Student: What is the target, and what are we starting from?

Tutor: It is a lysophospholipase L1-like esterase from Eubacteriales, and the sequence may be one domain of it. Enzymes of this kind cut ester bonds. The binder is a nanobody, and both chains are numbered sequentially, not by an antibody scheme.

Student: Here are the two sequences.

Target: MKIVAMGDSLTEGYPYTRKESWVTYLEQELGCEMLNKGINGNLTRDMARRFKRDVLAFNPTHATILGGTNDAYAGYPLESVSSNLLEMVTMCQERGIIPILGMPIPILVPEEEALLSQYRNWVNDFAQSNGLIKLDFYTPFQKRVEADGGLGLYADEVHPNITGYQFMGEIASQELKAFLK
Starting binder: QVQLVESGGGSVQAGGSLRLSCAASGQTGSILRVGWFRQAPGKEREGVAALYWDSGKTYYADSVKGRFTVSLDNAKNTVYLQMNSLKPEDTALYYCAASLKPKYKGEPPGIPFYWGQGTQVTVSA

This is the structural model for those sequences.
């Protein structure tokens, strides 16, 4: 089993290294090969543009797709973001790769979070309607944000701290173990 | 740009109180949120308290709830951290940090995060 993690800074592990990313935690928990293809600052369009090179070329069994945070900051409409996510899912399905759709952690900036929430709602509905695996980082993080404003899990208004990345890894492990033999 | 200057640190005995100040200058109308952070030697920096500038909404780490209070004086553009019932575990270098509202649609997220220079708090047993 081989998993490619496609994403932005939240996959890459910014502001730290890939070693601190949830991808590394999950690789250790599953005992399978994972390739971290997160790139800081990527929009969903950027992810789609490089998907053949960074995902398909490695012939993985599964690919996680976690994006939209930078799109929310840029103000892209849902239609733009959902089109890019759909394109990546289609590429996976055409190659027999199982796509796993990520729902990003909250942004601690209200206006940008409102737009990101629209993207998450689409991801949730799209995955459910198409029988796709979801990776819900949002719900557990939001509970912590409501309690402490993000002080425990965030390094800034967007990025996890080390504890936050470990928590993402725990969430991913718990949610994906059911789908892995 | 925004500058932050912390003051009010010092030495106290356990059970004592201190009030830290974080004076903001520059483009203070652009501030979204001010957080207080602390770092003890050999440990990671941790968030202590936060305040949203416009709404006044506040948050606290579990370790300080009921003992610390964060507040804003709008006229002075100064955020305070009132620290009561101090414990030796509260000994640390305390920083304030501000995050800014995005200037433009499309501006990259959350950076720069403006930091003060820090003020030392030492609590003796």
């Amino acid at each position: 089993m081989k998993i490619v993690a496609m994403g932005d800074s939240l996959t890459e592990g910014y502001p730290y290294t890939r070693k601190e990313s949830w991808v590394t935690y999950l690789e250790q928990e599953l005992g399978c090969e994972m390739l971290n293809k997160g790139i800081n600052g990527n929009l969903t369009r950027d992810m789609a543009r490089r998907f053949k090179r960074d995902v398909l070329a490695f012939n993985p069994t599964h690919a996680t797709i976690l994006g939209g945070t930078n799109d929310a900051y840029a103000g892209y409409p849902l239609e733009s973001v959902s089109s890019n996510l759909l394109e990546m899912v289609t590429m996976c399905q055409e190659r027999g790769i199982i796509p796993i759709l990520g729902m990003p952690i909250p942004i601690l900036v209200p206006e940008e979070e409102a737009l990101l929430s629209q993207y998450r709602n689409w991801v949730n509905d799209f995955a459910q309607s198409n029988g796709l695996i979801k990776l819900d980082f949002y719900t557990p993080f939001q509970k912590r944000v409501e309690a402490d404003g993000g002080l425990g899990l965030y390094a800034d208004e967007v990025h996890p701290n080390i504890t936050g990345y470990q928590f993402m890894g725990e969430i991913a492990s718990q949610e994906l173990k059911a789908f892995l033999k | 740009q925004v500058q932050l200057v912390e003051s009010g640190g010092g030495s106290v005995q356990a059970g004592g109180s201190l009030r830290l100040s974080c004076a903001a200058s520059g483009q203070t109308g652009s501030i979204l949120r001010v957080g207080w952070f602390r770092q003890a030697p050999g440990k990671e920096r941790e968030g202590v308290a936060a305040l949203y500038w416009d709404s006044g909404k506040t948050y606290y780490a579990d370790s300080v709830k009921g003992r610390f209070t964060v507040s804003l004086d709008n006229a002075k553009n100064t955020v305070y951290l009132q620290m009561n019932s101090l414990k030796p575990e509260d000994t640390a270098l305390y920083y304030c940090a501000a995050s800014l509202k995005p200037k433009y649609k499309g501006e990259p997220p959350g950076i720069p995060f403006y930091w003060g220079q820090g003020t030392q708090v030492t609590v003796s047993a």

Where does the binder sit?

Tutor: On a patch of helices and loops with an aromatic residue, Tyr73, a greasy one, Val109, and several acids, including Glu111, Glu112, Asp156 and Glu157. In the starting model, the binder's Arg33 in CDR1 bonds to the backbone of Gly149 and forms a salt bridge with Glu157. Tyr52 in CDR2 bonds to the backbone of Leu108, and CDR3 lies near Tyr73. All of this is modelled: the structures and the binding outcomes are computed predictions, not measurements.

Student: The first design is Tyr59Asp/Ser99Ile/Gly106Val/Gly110Asn, one replacement in CDR2 and three in CDR3. Does it represent an improvement in binding?

Tutor: No, a large regression is predicted, so the starting binder remains the template. There, Tyr59 packs against Asp148 and Gly149, Ser99 hydrogen-bonds to Glu157, and Gly106 pairs backbone to backbone with Tyr73. Gly110 makes little contact. The variant can't be placed reliably, so its new contacts are unknown. Asp59 would put a negative charge near the target's Asp148, a plausible problem, but four changes came together.

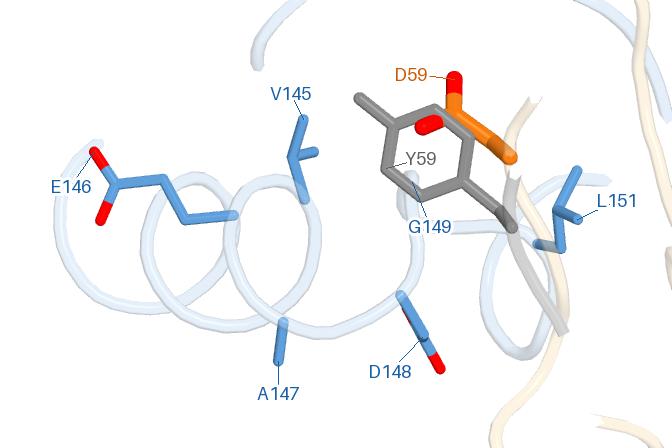
Tyr59Asp near the target's Asp148 and Gly149, with the old side chain gray, the new one orange and the target's residues blue. These views use one predicted model apiece and draw its polar contacts as dashes; some don't hold up in repeat predictions, and the text doesn't count them.

Student: Next, Leu32Trp/Arg33Met in CDR1 with Ser99Tyr/Lys105Leu in CDR3. A gain or a loss?

Tutor: A loss, again predicted to be large, and the template stands. Leu32 packs on Val109 and Glu157, Arg33 holds Gly149 and Glu157, and Ser99 bonds to Glu157, while Lys105 only grazes the Tyr73 to Gly75 stretch. The model gives no trustworthy placement for the variant. Methionine has no charge to offer Glu157, which may matter, though the blame can't be divided among the four.

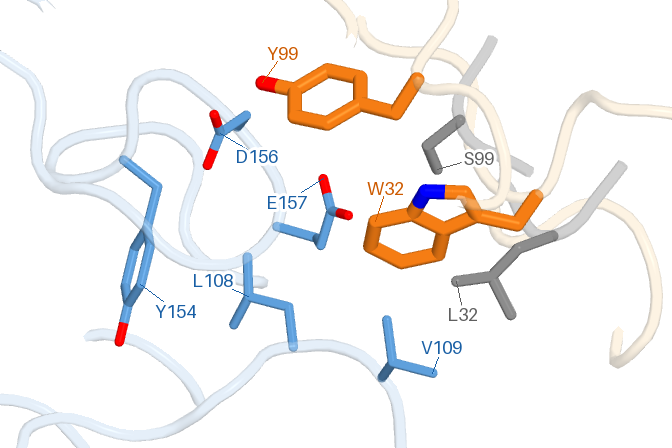
Leu32Trp and Ser99Tyr near the target's Val109 and Glu157.

Student: Would Pro108Asp, alone in CDR3, help or hurt the interaction?

Tutor: Help, according to the prediction, so Asp108 joins the template. Pro108 had only a marginal contact with Tyr73, and Asp108 has no steady one. Around it, the binder's Pro102 now packs on Tyr73 and Lys105 on Ala74, while Gly106 loses its backbone bond with Tyr73. The benefit may come through the rearranged loop, but these contacts don't settle it.

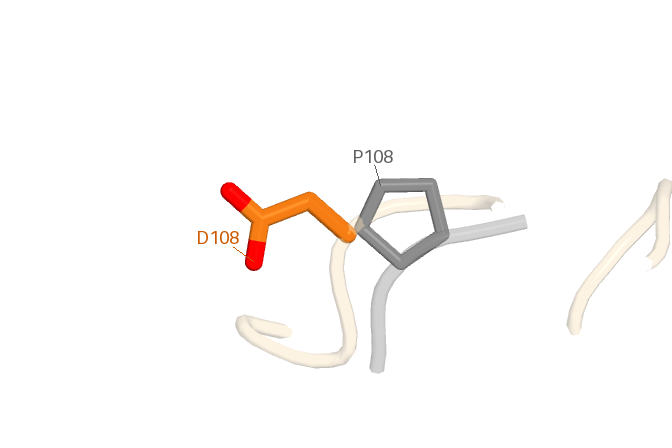
Pro108Asp, with no target residue close enough to be drawn.

Student: What does Pro102Lys/Phe113Gln, both in CDR3, do to the binder's affinity?

Tutor: It is predicted to lower it, so the template keeps Pro102 and Phe113. Pro102 packs on Tyr73, Val109 and Glu112, and Lys102 keeps no steady contact. Gln113 still packs on Asp156 and gains a hydrogen bond to Glu157. Leu32 picks up Pro110, but Lys105 lets go of Ala74. The lost packing at 102 fits a decline, without proving that it is the cause.

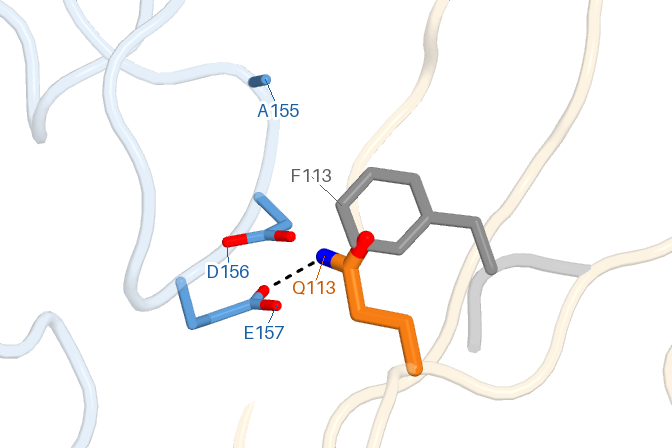
Phe113Gln beside the target's Asp156 and Glu157.

Student: If you tried Arg33Gln in CDR1 with Pro109Ala/Gly110Phe in CDR3, what would you anticipate?

Tutor: A steep decline, as modelled, with no change to the template. Arg33 bonds to Gly149's backbone and pairs with Glu157, Pro109 packs on Asn70 and Tyr73, and Gly110 sits loosely by His159. The variant has no dependable placement. Glutamine is polar but uncharged, so it can't replace the salt bridge. That may contribute, alongside the other two changes.

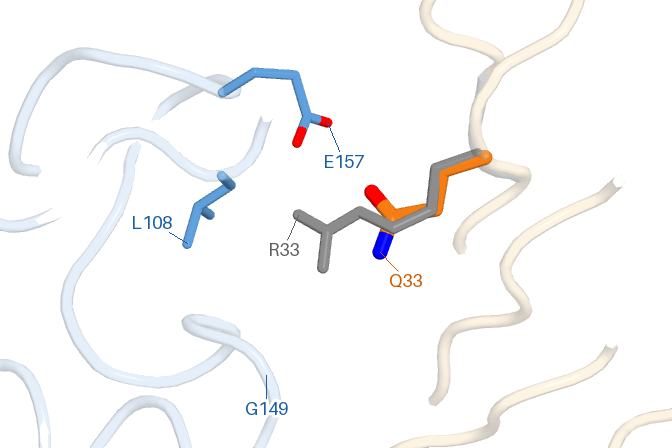
Arg33Gln, laid onto the earlier design's pose, near the target's Gly149 and Glu157.

Student: Does Ser99Pro/Ile111Asn, both in CDR3, represent an improvement?

Tutor: No, a regression is predicted, and the template holds. Ser99 gives up its hydrogen bond to Glu157, although Pro99 packs there and on Val109. Ile111 had packed on Glu157, and Asn111 barely reaches Tyr14. The whole pose shifts, with new contacts from Leu32, Arg33 and Glu44 that evidently don't compensate. Proline's side chain can't make serine's hydrogen bond, one likely factor in a joint result.

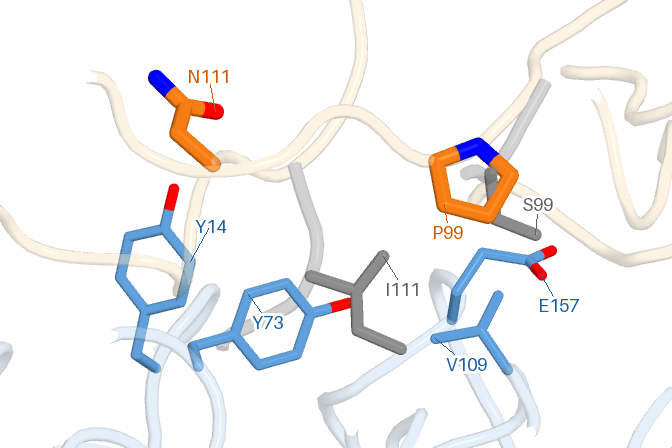
Ser99Pro and Ile111Asn near the target's Tyr14, Val109 and Glu157, with the old binder laid onto the new pose.

Student: Now Ser30Glu/Leu32Ala in CDR1 with Pro102Lys/Ile111Tyr in CDR3. A gain or a loss?

Tutor: A gain, by prediction, and all four replacements enter the template. Tyr111 stands out: where Ile111 only packed on Glu157, it hydrogen-bonds to Asn40, Asn70 and His159 and packs on Val158 and His159. A tyrosine can do both jobs, which probably helps. Elsewhere, Ala32 and Lys102 touch less than their predecessors did, and residue 30 has no steady contact before or after. The pose also shifts, bringing Arg33 onto Leu108 and Tyr52 onto Pro110, so no single change earns the credit.

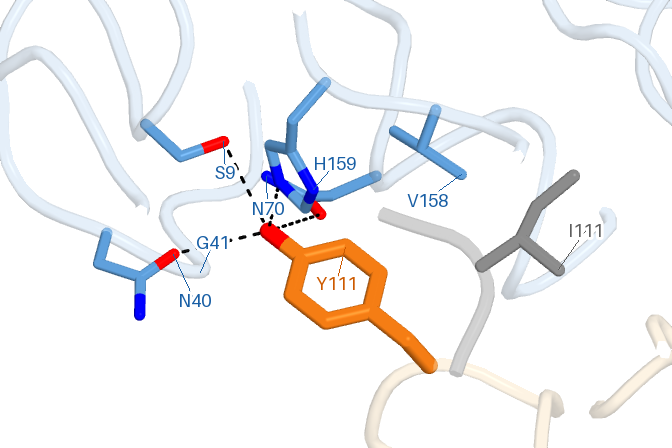
Ile111Tyr near the target's Asn40, Asn70 and His159, with the old binder laid onto the new pose.

Student: Would Arg33His, on its own in CDR1, help or hurt?

Tutor: Hurt, and badly, in the prediction, so Arg33 stays. In the template it packs on Leu108, bonds to Gly149's backbone and pairs with Glu157. The histidine variant has no reliable placement. Histidine is shorter and often uncharged, so it is likely a poor stand-in. Here the loss belongs to position 33 alone.

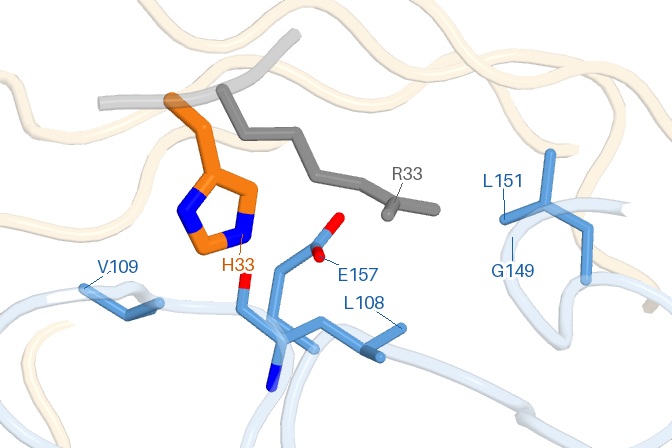
Arg33His near the target's Leu108, Gly149 and Glu157.

Student: What does Tyr111Arg/Phe113Leu, in CDR3, do to affinity?

Tutor: Nothing meaningful is expected, and the template is kept as it was. Arg111 loses all of Tyr111's steady contacts, while Leu113 packs on Asp156 and also Glu157. Glu44 now packs on Tyr16, Lys102 on Glu111 and Pro112 on Asp156. Those additions may offset the loss, so Tyr111 looks useful but not indispensable.

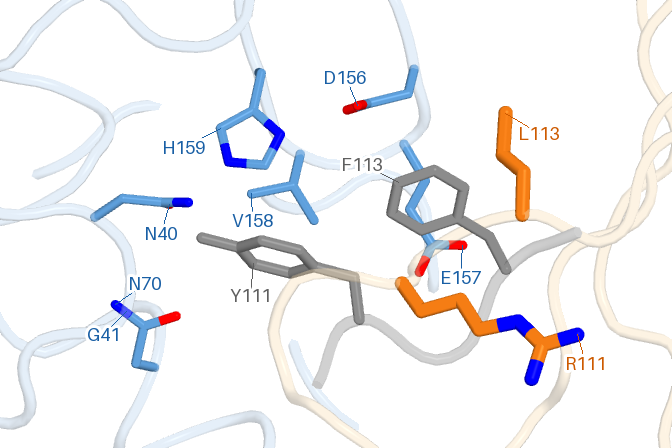
Tyr111Arg and Phe113Leu near the target's Asn40, Asn70, Asp156 and His159.

Student: If you tried Tyr104Lys, a lone CDR3 replacement, what would you anticipate?

Tutor: Essentially no change in predicted binding, so Tyr104 stays in the template. It only brushes Tyr73 and Ala74, and Lys104 has no steady contact. Pro109 gains packing on Ala74. With so little at stake at 104, a flat result is unsurprising.

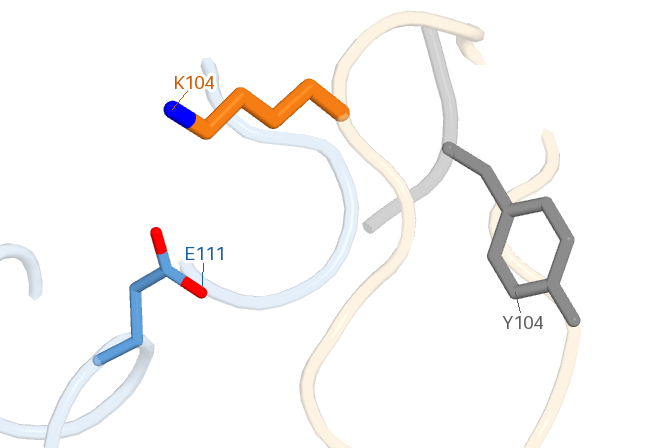
Tyr104Lys near the target's Glu111, with the old binder laid onto the new pose.

Student: Does Lys101Ser/Asp108Arg, again in CDR3, represent an improvement?

Tutor: Yes, a predicted improvement, and both replacements are carried forward. Lys101 was only loosely near Val109, Glu111 and Glu112; Ser101 hydrogen-bonds to both glutamates. Asp108 had no steady partner, whereas Arg108 forms a salt bridge with Asp46. Opposite charges make that pairing a sensible contributor, but the two changes weren't separated. Tyr111 also packs on Asn70 now.

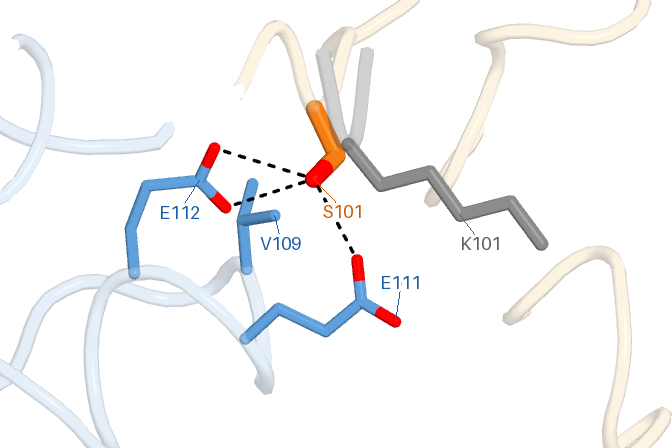
Lys101Ser near the target's Val109, Glu111 and Glu112.

Student: Tyr104Pro/Pro109Ala, both in CDR3: a gain or a loss?

Tutor: Neither one, as predicted, so neither replacement is adopted. Tyr104 loses a backbone pairing with Gly75, and Ala109 no longer packs on Tyr73 and Ala74. Ser101 even loses its bonds to Glu111 and Glu112. Arg108 gains packing on Leu43, but the contacts don't really explain why so much can go at so little cost.

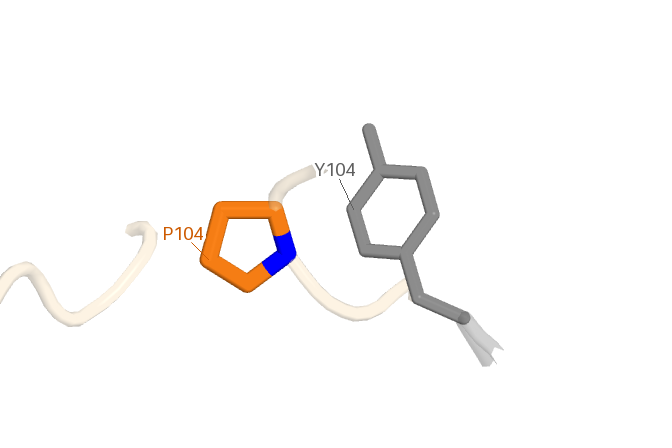
Tyr104Pro, with the old binder laid onto the new pose and no target residue close enough to be drawn.

Student: Would Gly110Ala/Pro112Arg/Phe113Gln, at the end of CDR3, help or hurt?

Tutor: Help, the prediction says, and all three join the template. Ala110 gains a backbone pairing with Tyr73 that Gly110 lacked. Arg112 trades packing on Tyr73 for a faint contact with Glu157, and Gln113 keeps Phe113's packing on Asp156 and Glu157. Ser101 now packs on Val109 and Pro110, though Lys103 loses a salt bridge with Glu111. The new pairing may help, but the three changes can't be ranked.

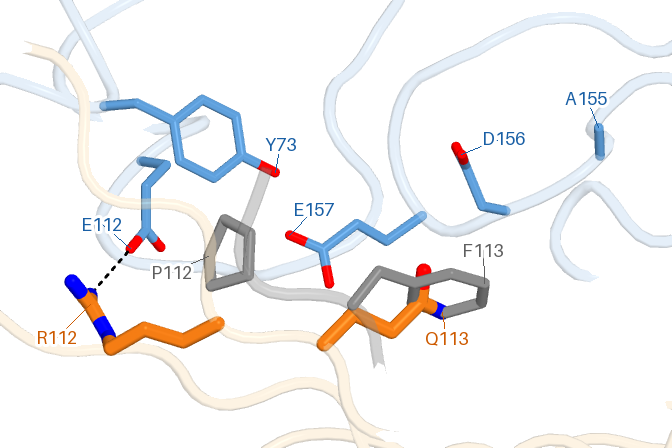
Pro112Arg and Phe113Gln near the target's Tyr73, Asp156 and Glu157.

Student: What does Arg33Asn, alone in CDR1, do to affinity?

Tutor: It is predicted to lower it sharply, so the template retains Arg33. That arginine packs on Leu108 and bonds to Gly149's backbone. Asn33 only skims Pro15, Tyr16 and Ala155, the pose shifts, and Ala32 loses Val109 and Pro110. Asparagine is shorter and uncharged, so it probably can't do arginine's work.

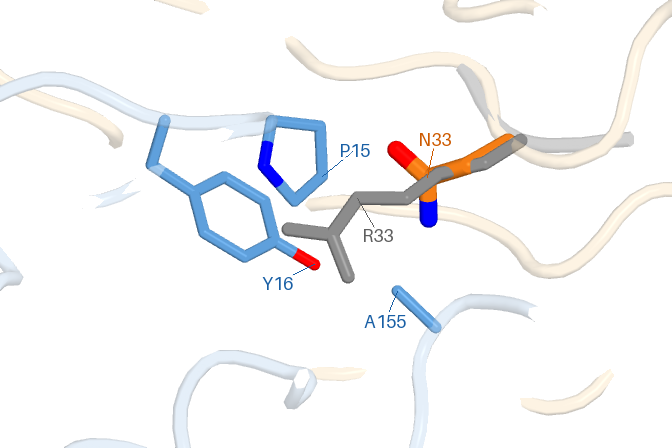
Arg33Asn near the target's Pro15, Tyr16 and Ala155, with the old binder laid onto the new pose.

Student: If you tried Ala32Phe in CDR1 with Ala110Ile in CDR3, what would you anticipate?

Tutor: A severe decline, in the model's estimate, and the template is unchanged. Phe32 still packs on Val109 and Pro110, as Ala32 did, but Ile110 loses the backbone pairing with Tyr73. Arg33 comes off Leu108, and Ser101 off Val109 and Pro110. Two bulkier side chains may crowd their neighbors, though which matters more is unknown.

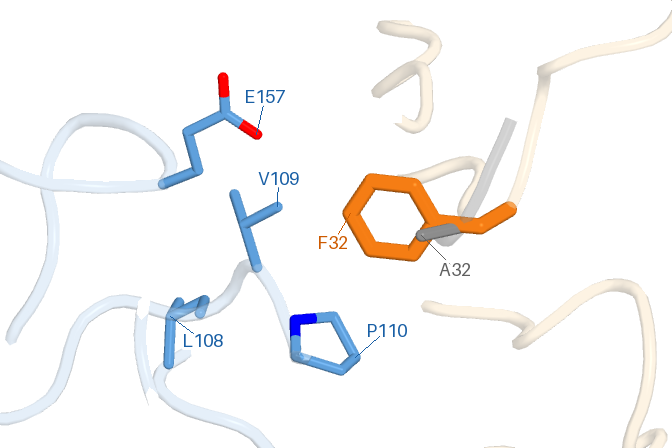
Ala32Phe near the target's Val109 and Pro110.

Student: Does Ser99Asp/Tyr104Phe/Tyr111Thr, all in CDR3, represent an improvement?

Tutor: No, a large regression is predicted, and the template stays put. Ser99 hydrogen-bonds to Glu157; Asp99 instead sets a negative charge beside that negative residue, a likely source of repulsion. Phe104 loses packing on Ala74, and Thr111 loses Tyr111's bond to Asn70 and packing on Tyr73. The three effects remain entangled.

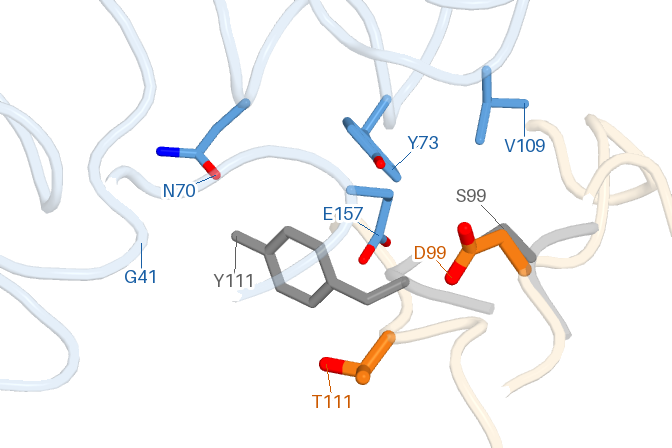
Ser99Asp and Tyr111Thr near the target's Asn70, Tyr73 and Glu157.

Student: And Ser101Arg/Tyr104Asp/Glu107Pro, also in CDR3: a gain or a loss?

Tutor: A loss, by prediction, so the template is not replaced. Ser101 packs on Val109 and Pro110 and bonds to Glu111's backbone and to Glu112; Arg101 only hovers nearby. Asp104 drops the packing on Ala74. Pro107 keeps a backbone bond to Tyr76 but, having no charge, loses Glu107's salt bridge with the target's Arg45. That loss may contribute, but it isn't isolated.

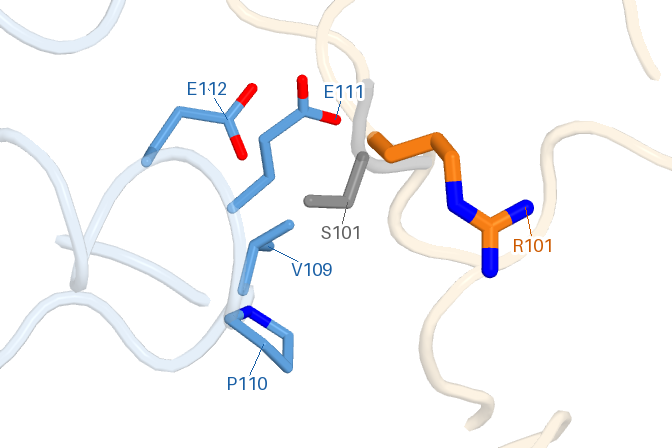
Ser101Arg near the target's Val109, Pro110, Glu111 and Glu112.

Student: Which design ends up best?

Tutor: The template that gained Gly110Ala/Pro112Arg/Phe113Gln, which also carries the earlier accepted replacements. It is predicted to bind far better than the starting binder.

Best design: QVQLVESGGGSVQAGGSLRLSCAASGQTGEIARVGWFRQAPGKEREGVAALYWDSGKTYYADSVKGRFTVSLDNAKNTVYLQMNSLKPEDTALYYCAASLSKKYKGERPAYRQYWGQGTQVTVSA

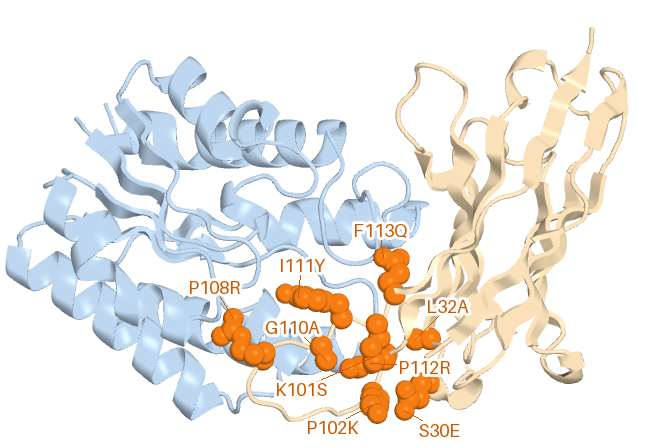
The whole final complex, target pale blue and binder pale orange, with side chains that differ from the start as orange spheres.

Student: So what does this target want from a binder?

Tutor: The predictions favor, above all, arginine at 33, reaching Leu108 and Gly149. Methionine, glutamine, histidine and asparagine all came out far worse, the last two as lone changes. At 99 they favor a small polar side chain beside Glu157. Isoleucine, tyrosine, proline and aspartate each appeared in losing designs, though always with other changes.

In CDR3, serine at 101 suits the Val109 to Glu112 stretch, arginine at 108 suits Asp46, and glutamate at 107 suits Arg45. Tyrosine at 111 can both bond and pack around Asn70 and Tyr73, although arginine there, paired with another change, cost nothing. Small residues look safer at 32 and 110, where alanine arrived with gains and bulkier replacements with losses, always in combination. Position 104 tolerates lysine, and glutamine at 113 has appeared in both a losing and a winning design, so its value depends on context.

What to avoid, then, is removing the arginine at 33, adding negative charge next to Glu157, or crowding 32 and 110. Whether any of these designs truly binds is still unknown.